# Fitting a nanobody to an antirepressor protein domain

How does a binder cover an oily surface that is interspersed with positive charge? That was the problem posed by a largely helical site on the antirepressor protein C-terminal domain-containing protein from Bacillaceae. Aliphatic and aromatic side chains lay beside lysines, and each lysine offered both a charged tip and a hydrocarbon stem. All structures and binding effects here were computed rather than measured, and they could be mistaken.

The target sequence was: MNQSLVKILLKAKELNQWVPAKFLAKYGIQKVNLLNLEDEDLILTKKSKSDGVQLKLTLKGYHYFNK

The starting nanobody was: QVQLQESGGGLVQAGGSLRLSCAASGRTFSTLHMGWYRQAPGKEREFVATIFDVGLTFYADSVKGRFTISRDNAKNTVYLQMNSLKPEDTAVYYCAAVDGGADVTSVFRPDGADYWGQGTQVTVSS

Here is the predicted structure of the unmutated complex.
């Protein structure tokens, strides 16, 4: 996974902030990546009217990427 | 090279609002990560808000829900809308930029930016 993407998600978790997936396209994130990460319990997802699909690392996800 | 100039600071009563502007001169504004930082007398400079080149924003916990960062790439300008101001928000506010090729997390460090403005004073009276 792209290092900038990982760093953004780690920082967002530290700030307790959801990240709209639309902003992560530059870093190569795709729908299949979100599904796989969610299946592994590494992210949570939600949908909002203004931002579409948003994601946040779970605690498991944070520890997995923050080695 | 990028040069940054803040404007919009001033004196305001608690509960009031201000909008800060930061004009950038340079050819690559759209590739910069932009941020606002602040420094109160006797304190370390602290991160306030950042907006990445792609538009993703982050805020310090102390300003979430009250401050909004935005950018207008056509005008080479970043804004900080500050609502519900408190005396604790009193500080010199600095606009800063991080080169898009740099480590994306540099915007969160108080000394991580490549370019800095001269600052604009915000004073919130009780």
């Amino acid at each position: 996974m792209n290092q900038s993407l990982v760093k953004i998600l780690l920082k967002a978790k530290e700030l307790n902030q959801w990240v709209p997936a639309k902003f992560l396209a530059k870093y190569g994130i795709q729908k299949v990546n979100l599904l796989n990460l969610e299946d592994e319990d590494l992210i949570l997802t939600k949908k909002s009217k203004s931002d579409g699909v948003q994601l946040k690392l779970t605690l498991k996800g944070y520890h997995y990427f923050n080695k | 090279q990028v040069q940054l100039q803040e404007s919009g600071g001033g004196l305001v009563q608690a509960g009031g609002s201000l909008r800060l502007s930061c004009a950038a001169s340079g050819r690559t504004f759209s590739t910069l990560h932009m941020g606002w930082y602040r420094q109160a007398p006797g304190k370390e400079r602290e991160f306030v808000a950042t907006i990445f080149d792609v538009g993703l924003t982050f805020y310090a916990d102390s300003v979430k829900g009250r401050f909004t960062i935005s950018r207008d790439n056509a005008k080479n300008t970043v804004y900080l809308q500050m609502n519900s101001l408190k005396p604790e928000d009193t500080a010199v506010y600095y606009c800063a930029a991080v080169d898009g090729g740099a480590d994306v997390t540099s915007v969160f460090r108080p000394d991580g930016a490549d370019y800095w403005g001269q600052g604009t004073q915000v004073t919130v009276s009780s």

Residues are numbered sequentially along each chain, without an antibody numbering scheme. At the outset, the binder's CDR2 loop met target residues from Ile8 to Lys26, while its CDR3 loop lay along target Ser4, Lys7 and Lys11. Each round made one substitution in the running best.

1. Following V104H in CDR3, the complex showed impaired predicted binding. The binder's valine had rested against target Ser4, whereas the histidine variant could not be placed reliably. A larger, more polar ring may have fitted poorly, and the starting design remained the running best.

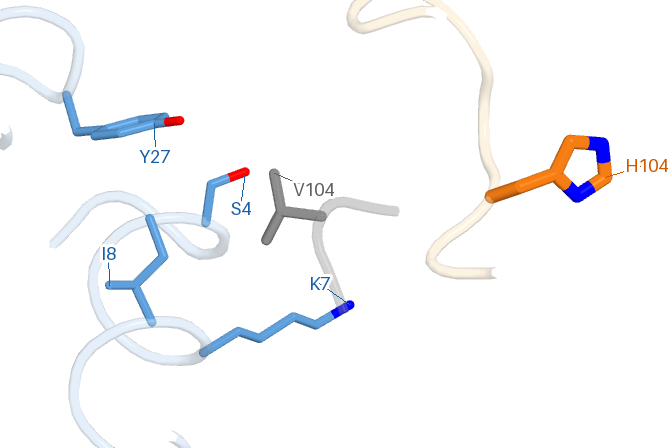
V104H is laid onto the earlier design's pose, with the old side chain gray, the new one orange, and target Ser4, Lys7, Ile8 and Tyr27 blue. Each close-up shows one of several predicted models, with close polar atoms joined by dashes; the text goes by what most predictions agree on, which may be fewer bonds.

2. V54T in CDR2 probably left the binder holding the target more tightly, according to the prediction. Threonine kept valine's contact with target Lys26, and binder Val104 gained one with target Lys7. Exchanging a methyl for a hydroxyl preserves the branched shape while adding polarity, which plausibly suited a position beside a lysine. V54T was carried forward.

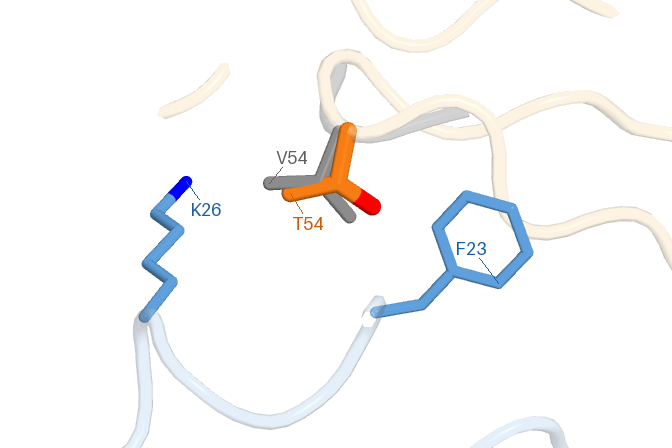
V54T is shown with target Phe23 and Lys26.

3. Under the F108L variant in CDR3, the computed interaction was strongly disfavoured. Leucine still touched target Lys11, as phenylalanine had, but binder Val104 lost its contact with target Lys7. A broad aromatic face may have covered the lysine's stem better than a branched chain could, and Phe108 stayed.

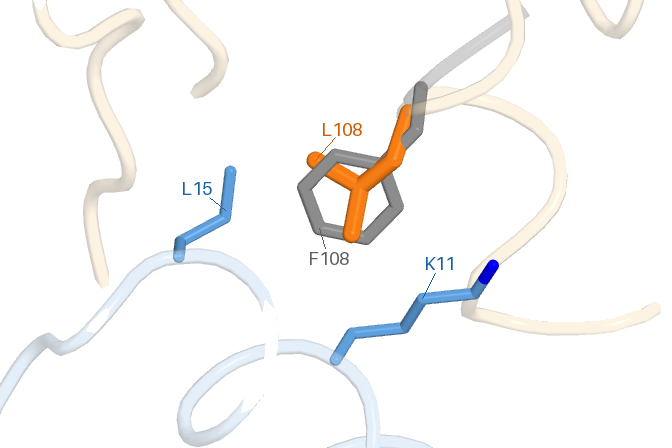
F108L is shown with target Lys11 and Leu15.

4. Once L56D was made in CDR2, the binder was expected to grip far more loosely than the running best. Leucine had nestled against target Val19 and Phe23, and no dependable arrangement emerged with aspartate. Burying a carboxylate there would probably strip away its water without offering a countercharge. Leucine was retained.

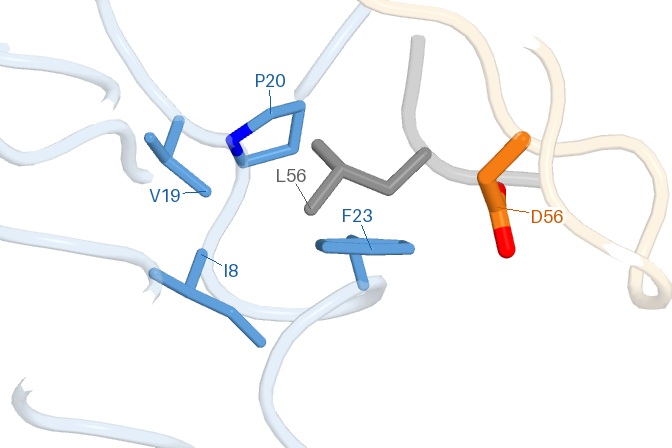
L56D is shown with target Ile8, Val19, Pro20 and Phe23.

5. Following F58Q in CDR2, predicted binding was severely impaired. The binder's phenylalanine had spanned target Ala12, Leu15 and Gln17, where a helix gives way to a loop, but with glutamine the docking was uncertain. A flexible amide was presumably a poor replacement for a flat, nonpolar ring, and it was dropped.

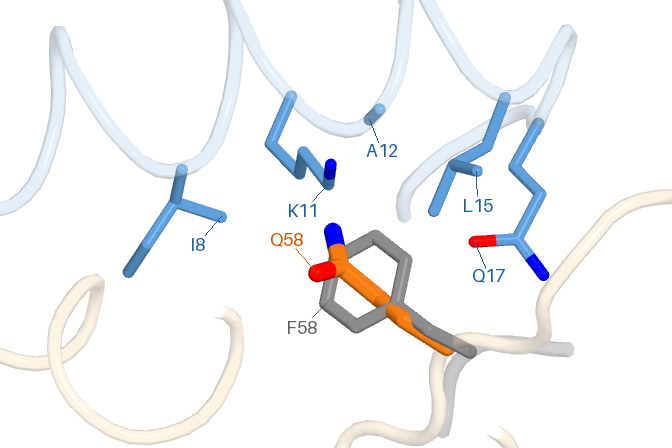
F58Q is shown with target Ile8, Lys11, Ala12, Leu15 and Gln17.

6. V98I in CDR3 probably left modelled binding about as tight as before. Neither valine nor isoleucine made lasting contact with the target, so the extra carbon apparently had little to act on. The running best kept Val98.

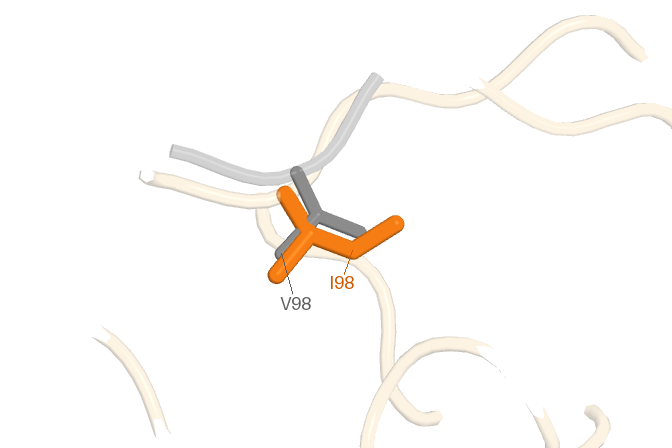
V98I is shown, with no target residue close enough to be drawn.

7. Under the G55V variant in CDR2, the predicted interaction was heavily disfavoured. Glycine had only grazed target Phe23, and the valine variant had no trustworthy placement. The loop may have needed glycine's backbone freedom, or lacked room for a branched side chain. Gly55 stayed.

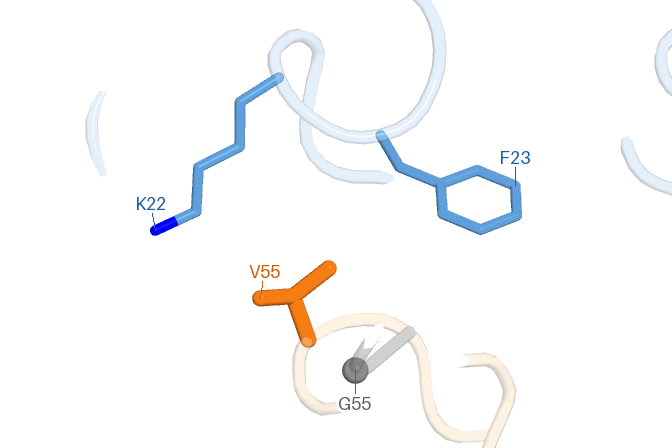
G55V is shown with target Lys22 and Phe23.

8. Once A113Y was made in CDR3, the binder was predicted to grip more tightly than the running best. Neither alanine nor tyrosine steadily touched the target, and the only contact change was that binder Asp103 lost its close packing against target Lys7. The contacts did not explain the gain, but A113Y was carried forward alongside V54T.

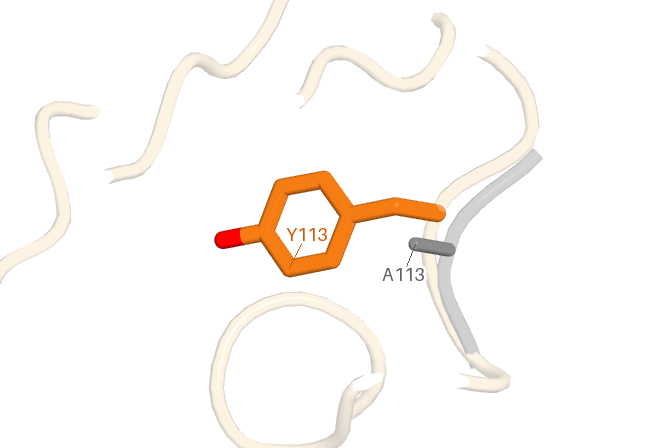
A113Y is shown, with no target residue near enough to appear.

9. Following L56K in CDR2, the complex showed greatly impaired computed binding. Leucine's contacts with target Val19 and Phe23 gave way to an unreliable docking. Since charges of both signs had now fared badly, this patch seemed to call for a nonpolar partner. Leu56 remained.

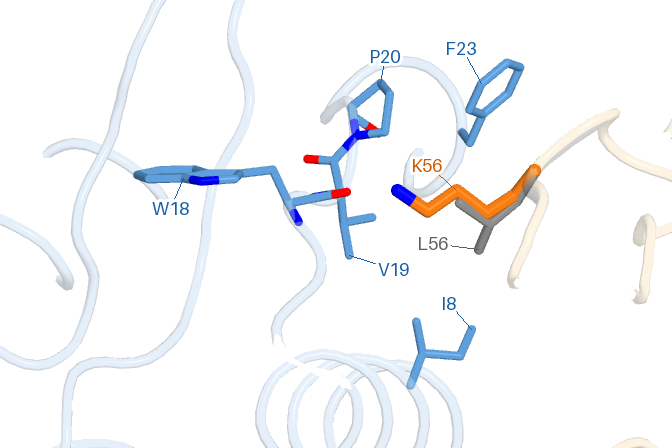
L56K is laid onto the earlier design's pose beside target Ile8, Trp18, Val19, Pro20 and Phe23.

10. T105L in CDR3 probably tightened the binder's predicted hold. Threonine had touched target Lys7, while leucine reached both Lys7 and Lys11, a helical turn apart, plausibly by lying along their hydrocarbon stems. Binder Thr54 also gained a hydrogen bond to the backbone of target Phe23. The running best became V54T+A113Y+T105L.

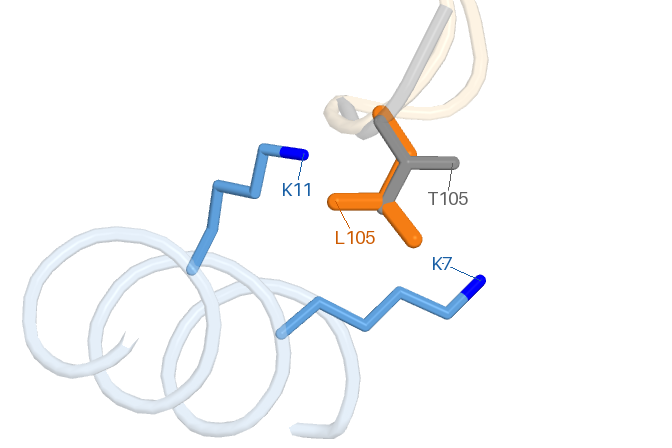
T105L is shown with target Lys7 and Lys11.

11. Under L56K, now tried on this updated design, the modelled interaction was again strongly disfavoured. Binder Leu56 had by then been contacting target Ile8 as well as Val19 and Phe23, and lysine again yielded no credible placement. The gain in CDR3 evidently could not offset a charge in this oily patch, so leucine stayed.

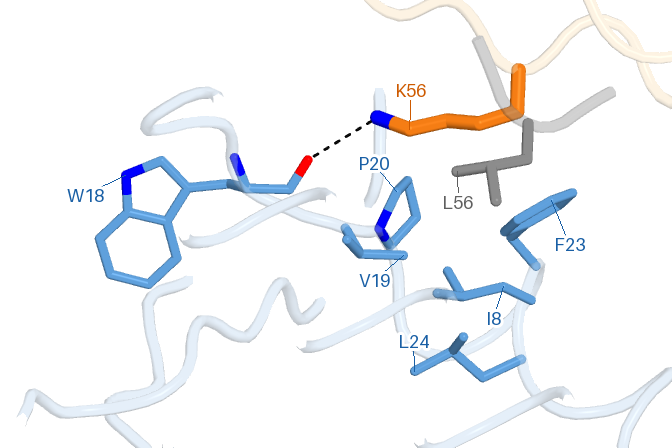
L56K is shown with target Ile8, Trp18, Val19, Pro20, Phe23 and Leu24.

12. Once T54I was made in CDR2, the expected grip was far looser than that of the running best. Isoleucine touched target Phe23 and Lys26, but threonine's hydrogen bond to the Phe23 backbone was gone. Binder Leu56 also lost target Ile8, and binder Gly100 lost its backbone hydrogen bond to target Lys26. Threonine, which stayed, had now outperformed both valine and isoleucine, suggesting that its hydroxyl mattered more than nonpolar bulk.

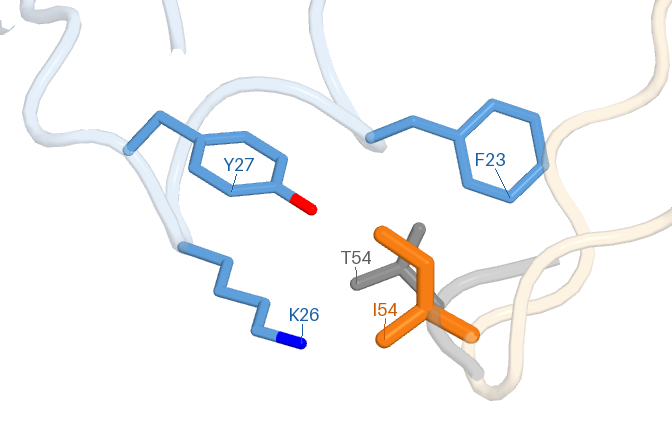
T54I is shown with target Phe23, Lys26 and Tyr27.

13. Following Y59L in CDR2, predicted binding was essentially unchanged. Tyrosine had made a backbone hydrogen bond to target Gln17, whereas leucine merely brushed target Leu15 and Gln17, and binder Leu105 lost target Lys11. The contacts did not reveal why these losses cost so little. The substitution was not adopted.

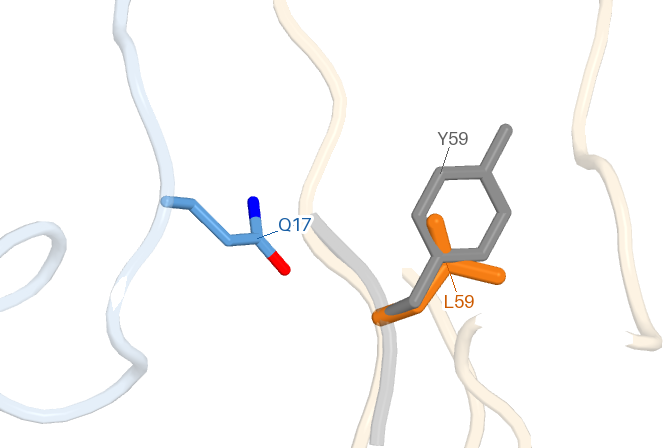
Y59L is shown with target Gln17.

14. F58N in CDR2 probably left the binder far less tightly bound, as computed. The ring that had lain across target Ala12, Leu15 and Gln17 was removed, and the resulting complex could not be modelled with confidence. Like glutamine, asparagine presumably supplied too little nonpolar surface. Phe58 was kept.

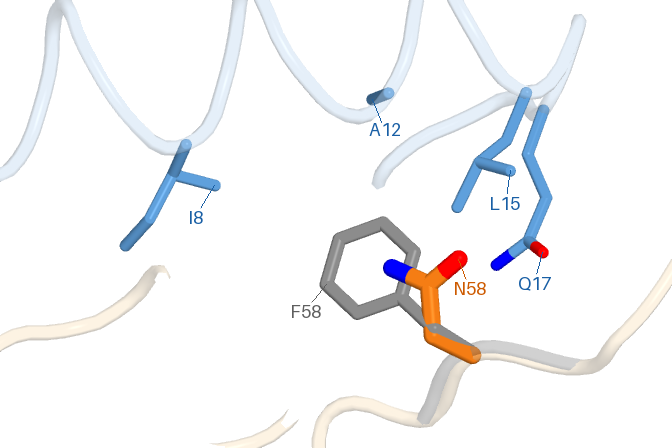
F58N is laid onto the earlier design's pose beside target Ile8, Ala12, Leu15 and Gln17.

15. Under the D53L variant in CDR2, the predicted interaction was disfavoured. A salt bridge to target Lys26 became simple side-chain contact. Binder Asp103 regained packing against target Lys7, but binder Thr54 and Gly100 lost their hydrogen bonds to the target, and binder Leu56 lost target Ile8. The charge pair may have helped align its neighbours, and Asp53 stayed.

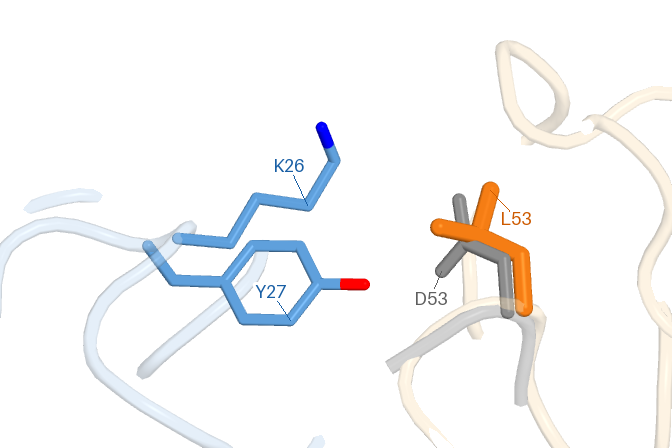
D53L is shown with target Lys26 and Tyr27.

16. Once V104T was made in CDR3, the binder was expected to grip far more loosely than the running best. Valine had by now been sitting among target Ser4, Lys7, Ile8 and Tyr27, and threonine kept only Ser4. Binder Thr54 lost its hydrogen bond, and binder Leu105 lost target Lys11. The exchange that had helped at position 54 was discarded here, where the surroundings probably favoured a methyl over a hydroxyl.

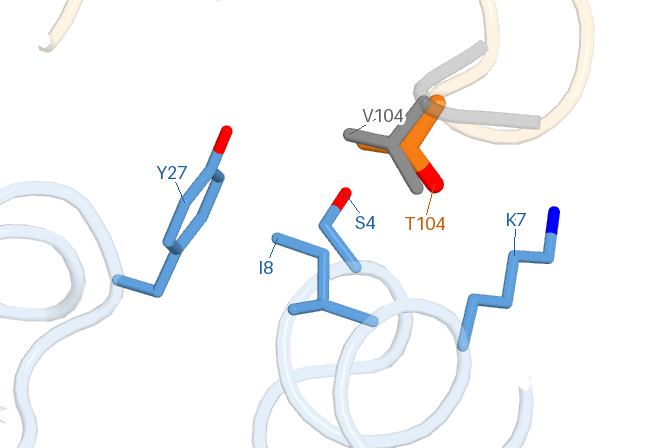
V104T is shown with target Ser4, Lys7, Ile8 and Tyr27.

17. Following V104L, modelled binding was severely impaired. Leucine retained target Ser4, Ile8 and Tyr27 but lost Lys7. The hydrogen bonds from binder Thr54 and Gly100 also disappeared, as did the contact of binder Leu105 with target Lys11. Being nonpolar was apparently not enough, and the longer side chain may have shifted the surrounding interface. Valine was retained.

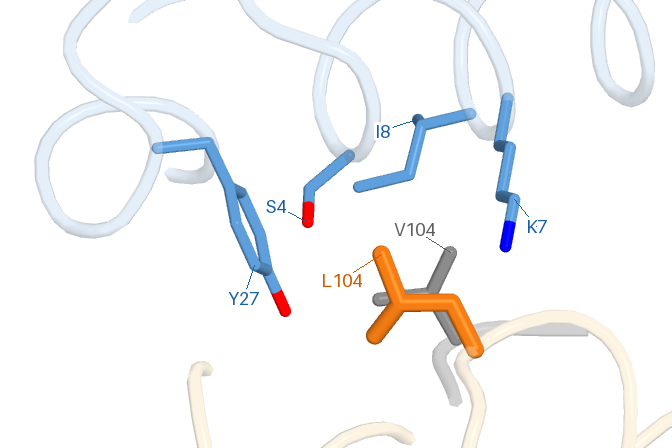
V104L is shown with target Ser4, Lys7, Ile8 and Tyr27.

18. F58Y in CDR2 probably left the predicted hold far weaker. Tyrosine kept the ring's contacts with target Ala12, Leu15 and Gln17, added Lys11, and hydrogen-bonded to the backbone of target Ile8. However, binder Leu56 lost target Val19, and binder Leu105 lost target Lys11. Accommodating the hydroxyl may have cost more than its new bond repaid, and Phe58 stayed.

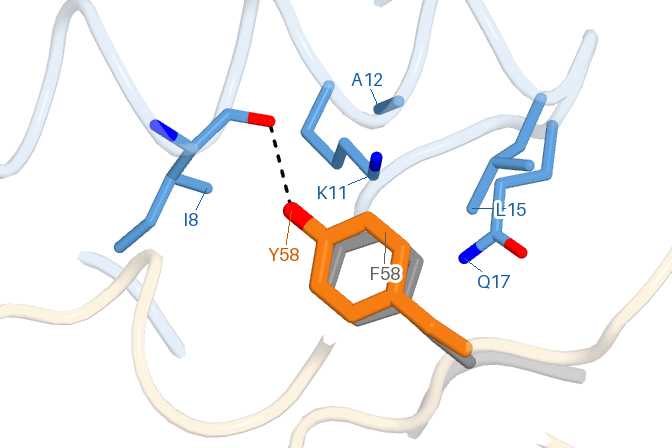
F58Y is shown with target Ile8, Lys11, Ala12, Leu15 and Gln17.

19. Under the V104D variant in CDR3, the computed interaction was strongly disfavoured. Aspartate formed a hydrogen bond to target Tyr27 but gave up all of valine's packing. Binder Thr54 and Gly100 lost their hydrogen bonds, and binder Leu56 lost target Ile8. Taken with histidine, threonine and leucine, this suggested a space selective for both shape and nonpolar character. Val104 remained.

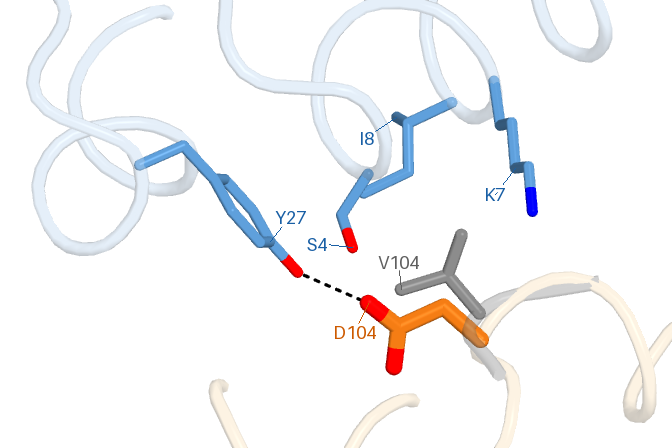
V104D is shown with target Ser4, Lys7, Ile8 and Tyr27.

The best design overall was V54T+T105L+A113Y, which was predicted to bind far better than the start and had a confidently modelled interface.

Its sequence was: QVQLQESGGGLVQAGGSLRLSCAASGRTFSTLHMGWYRQAPGKEREFVATIFDTGLTFYADSVKGRFTISRDNAKNTVYLQMNSLKPEDTAVYYCAAVDGGADVLSVFRPDGYDYWGQGTQVTVSS

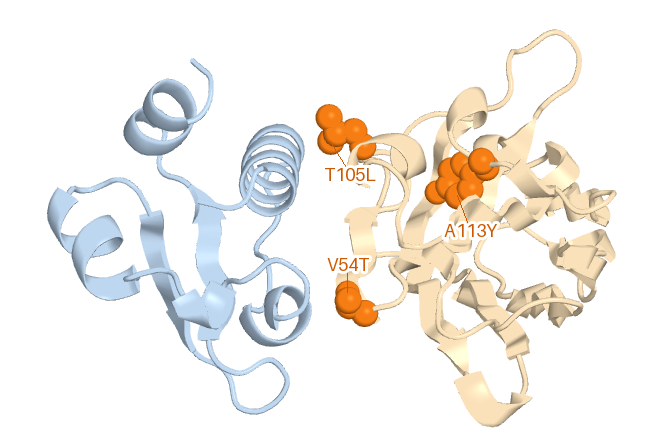
The whole final complex is shown with the target pale blue, the binder pale orange, and the side chains of V54T+T105L+A113Y as orange spheres.

So what did this target want from a binder? The predictions favoured a closely fitted nonpolar centre: binder Leu56 against target Ile8, Val19 and Phe23; binder Phe58 across target Ala12, Leu15 and Gln17; and the compact binder Val104 among target Ser4, Lys7, Ile8 and Tyr27.

Around the lysines, they favoured both charge pairing and nonpolar cover. Binder Asp53 and Asp103 formed salt bridges with target Lys26 and Lys7, respectively, while binder Leu105 lay against target Lys7 and Lys11, and the aromatic binder Phe108 also covered Lys11. A small hydroxyl-bearing side chain suited binder position 54, and tyrosine was preferred at 113 for reasons the contacts left open. Hydrogen bonds involving backbone atoms, made by binder Thr57, Tyr59, Lys64 and Gly100, completed the interface, although leucine was tolerated at 59.

The predictions argued against charge at binder position 56, polar groups at 58, added size or polarity at 104, and replacing Asp53, Thr54, Gly55 or Phe108 with the aliphatic residues tried. Within the nonpolar centre, they favoured preserving the fit even when a substitution offered a new hydrogen bond.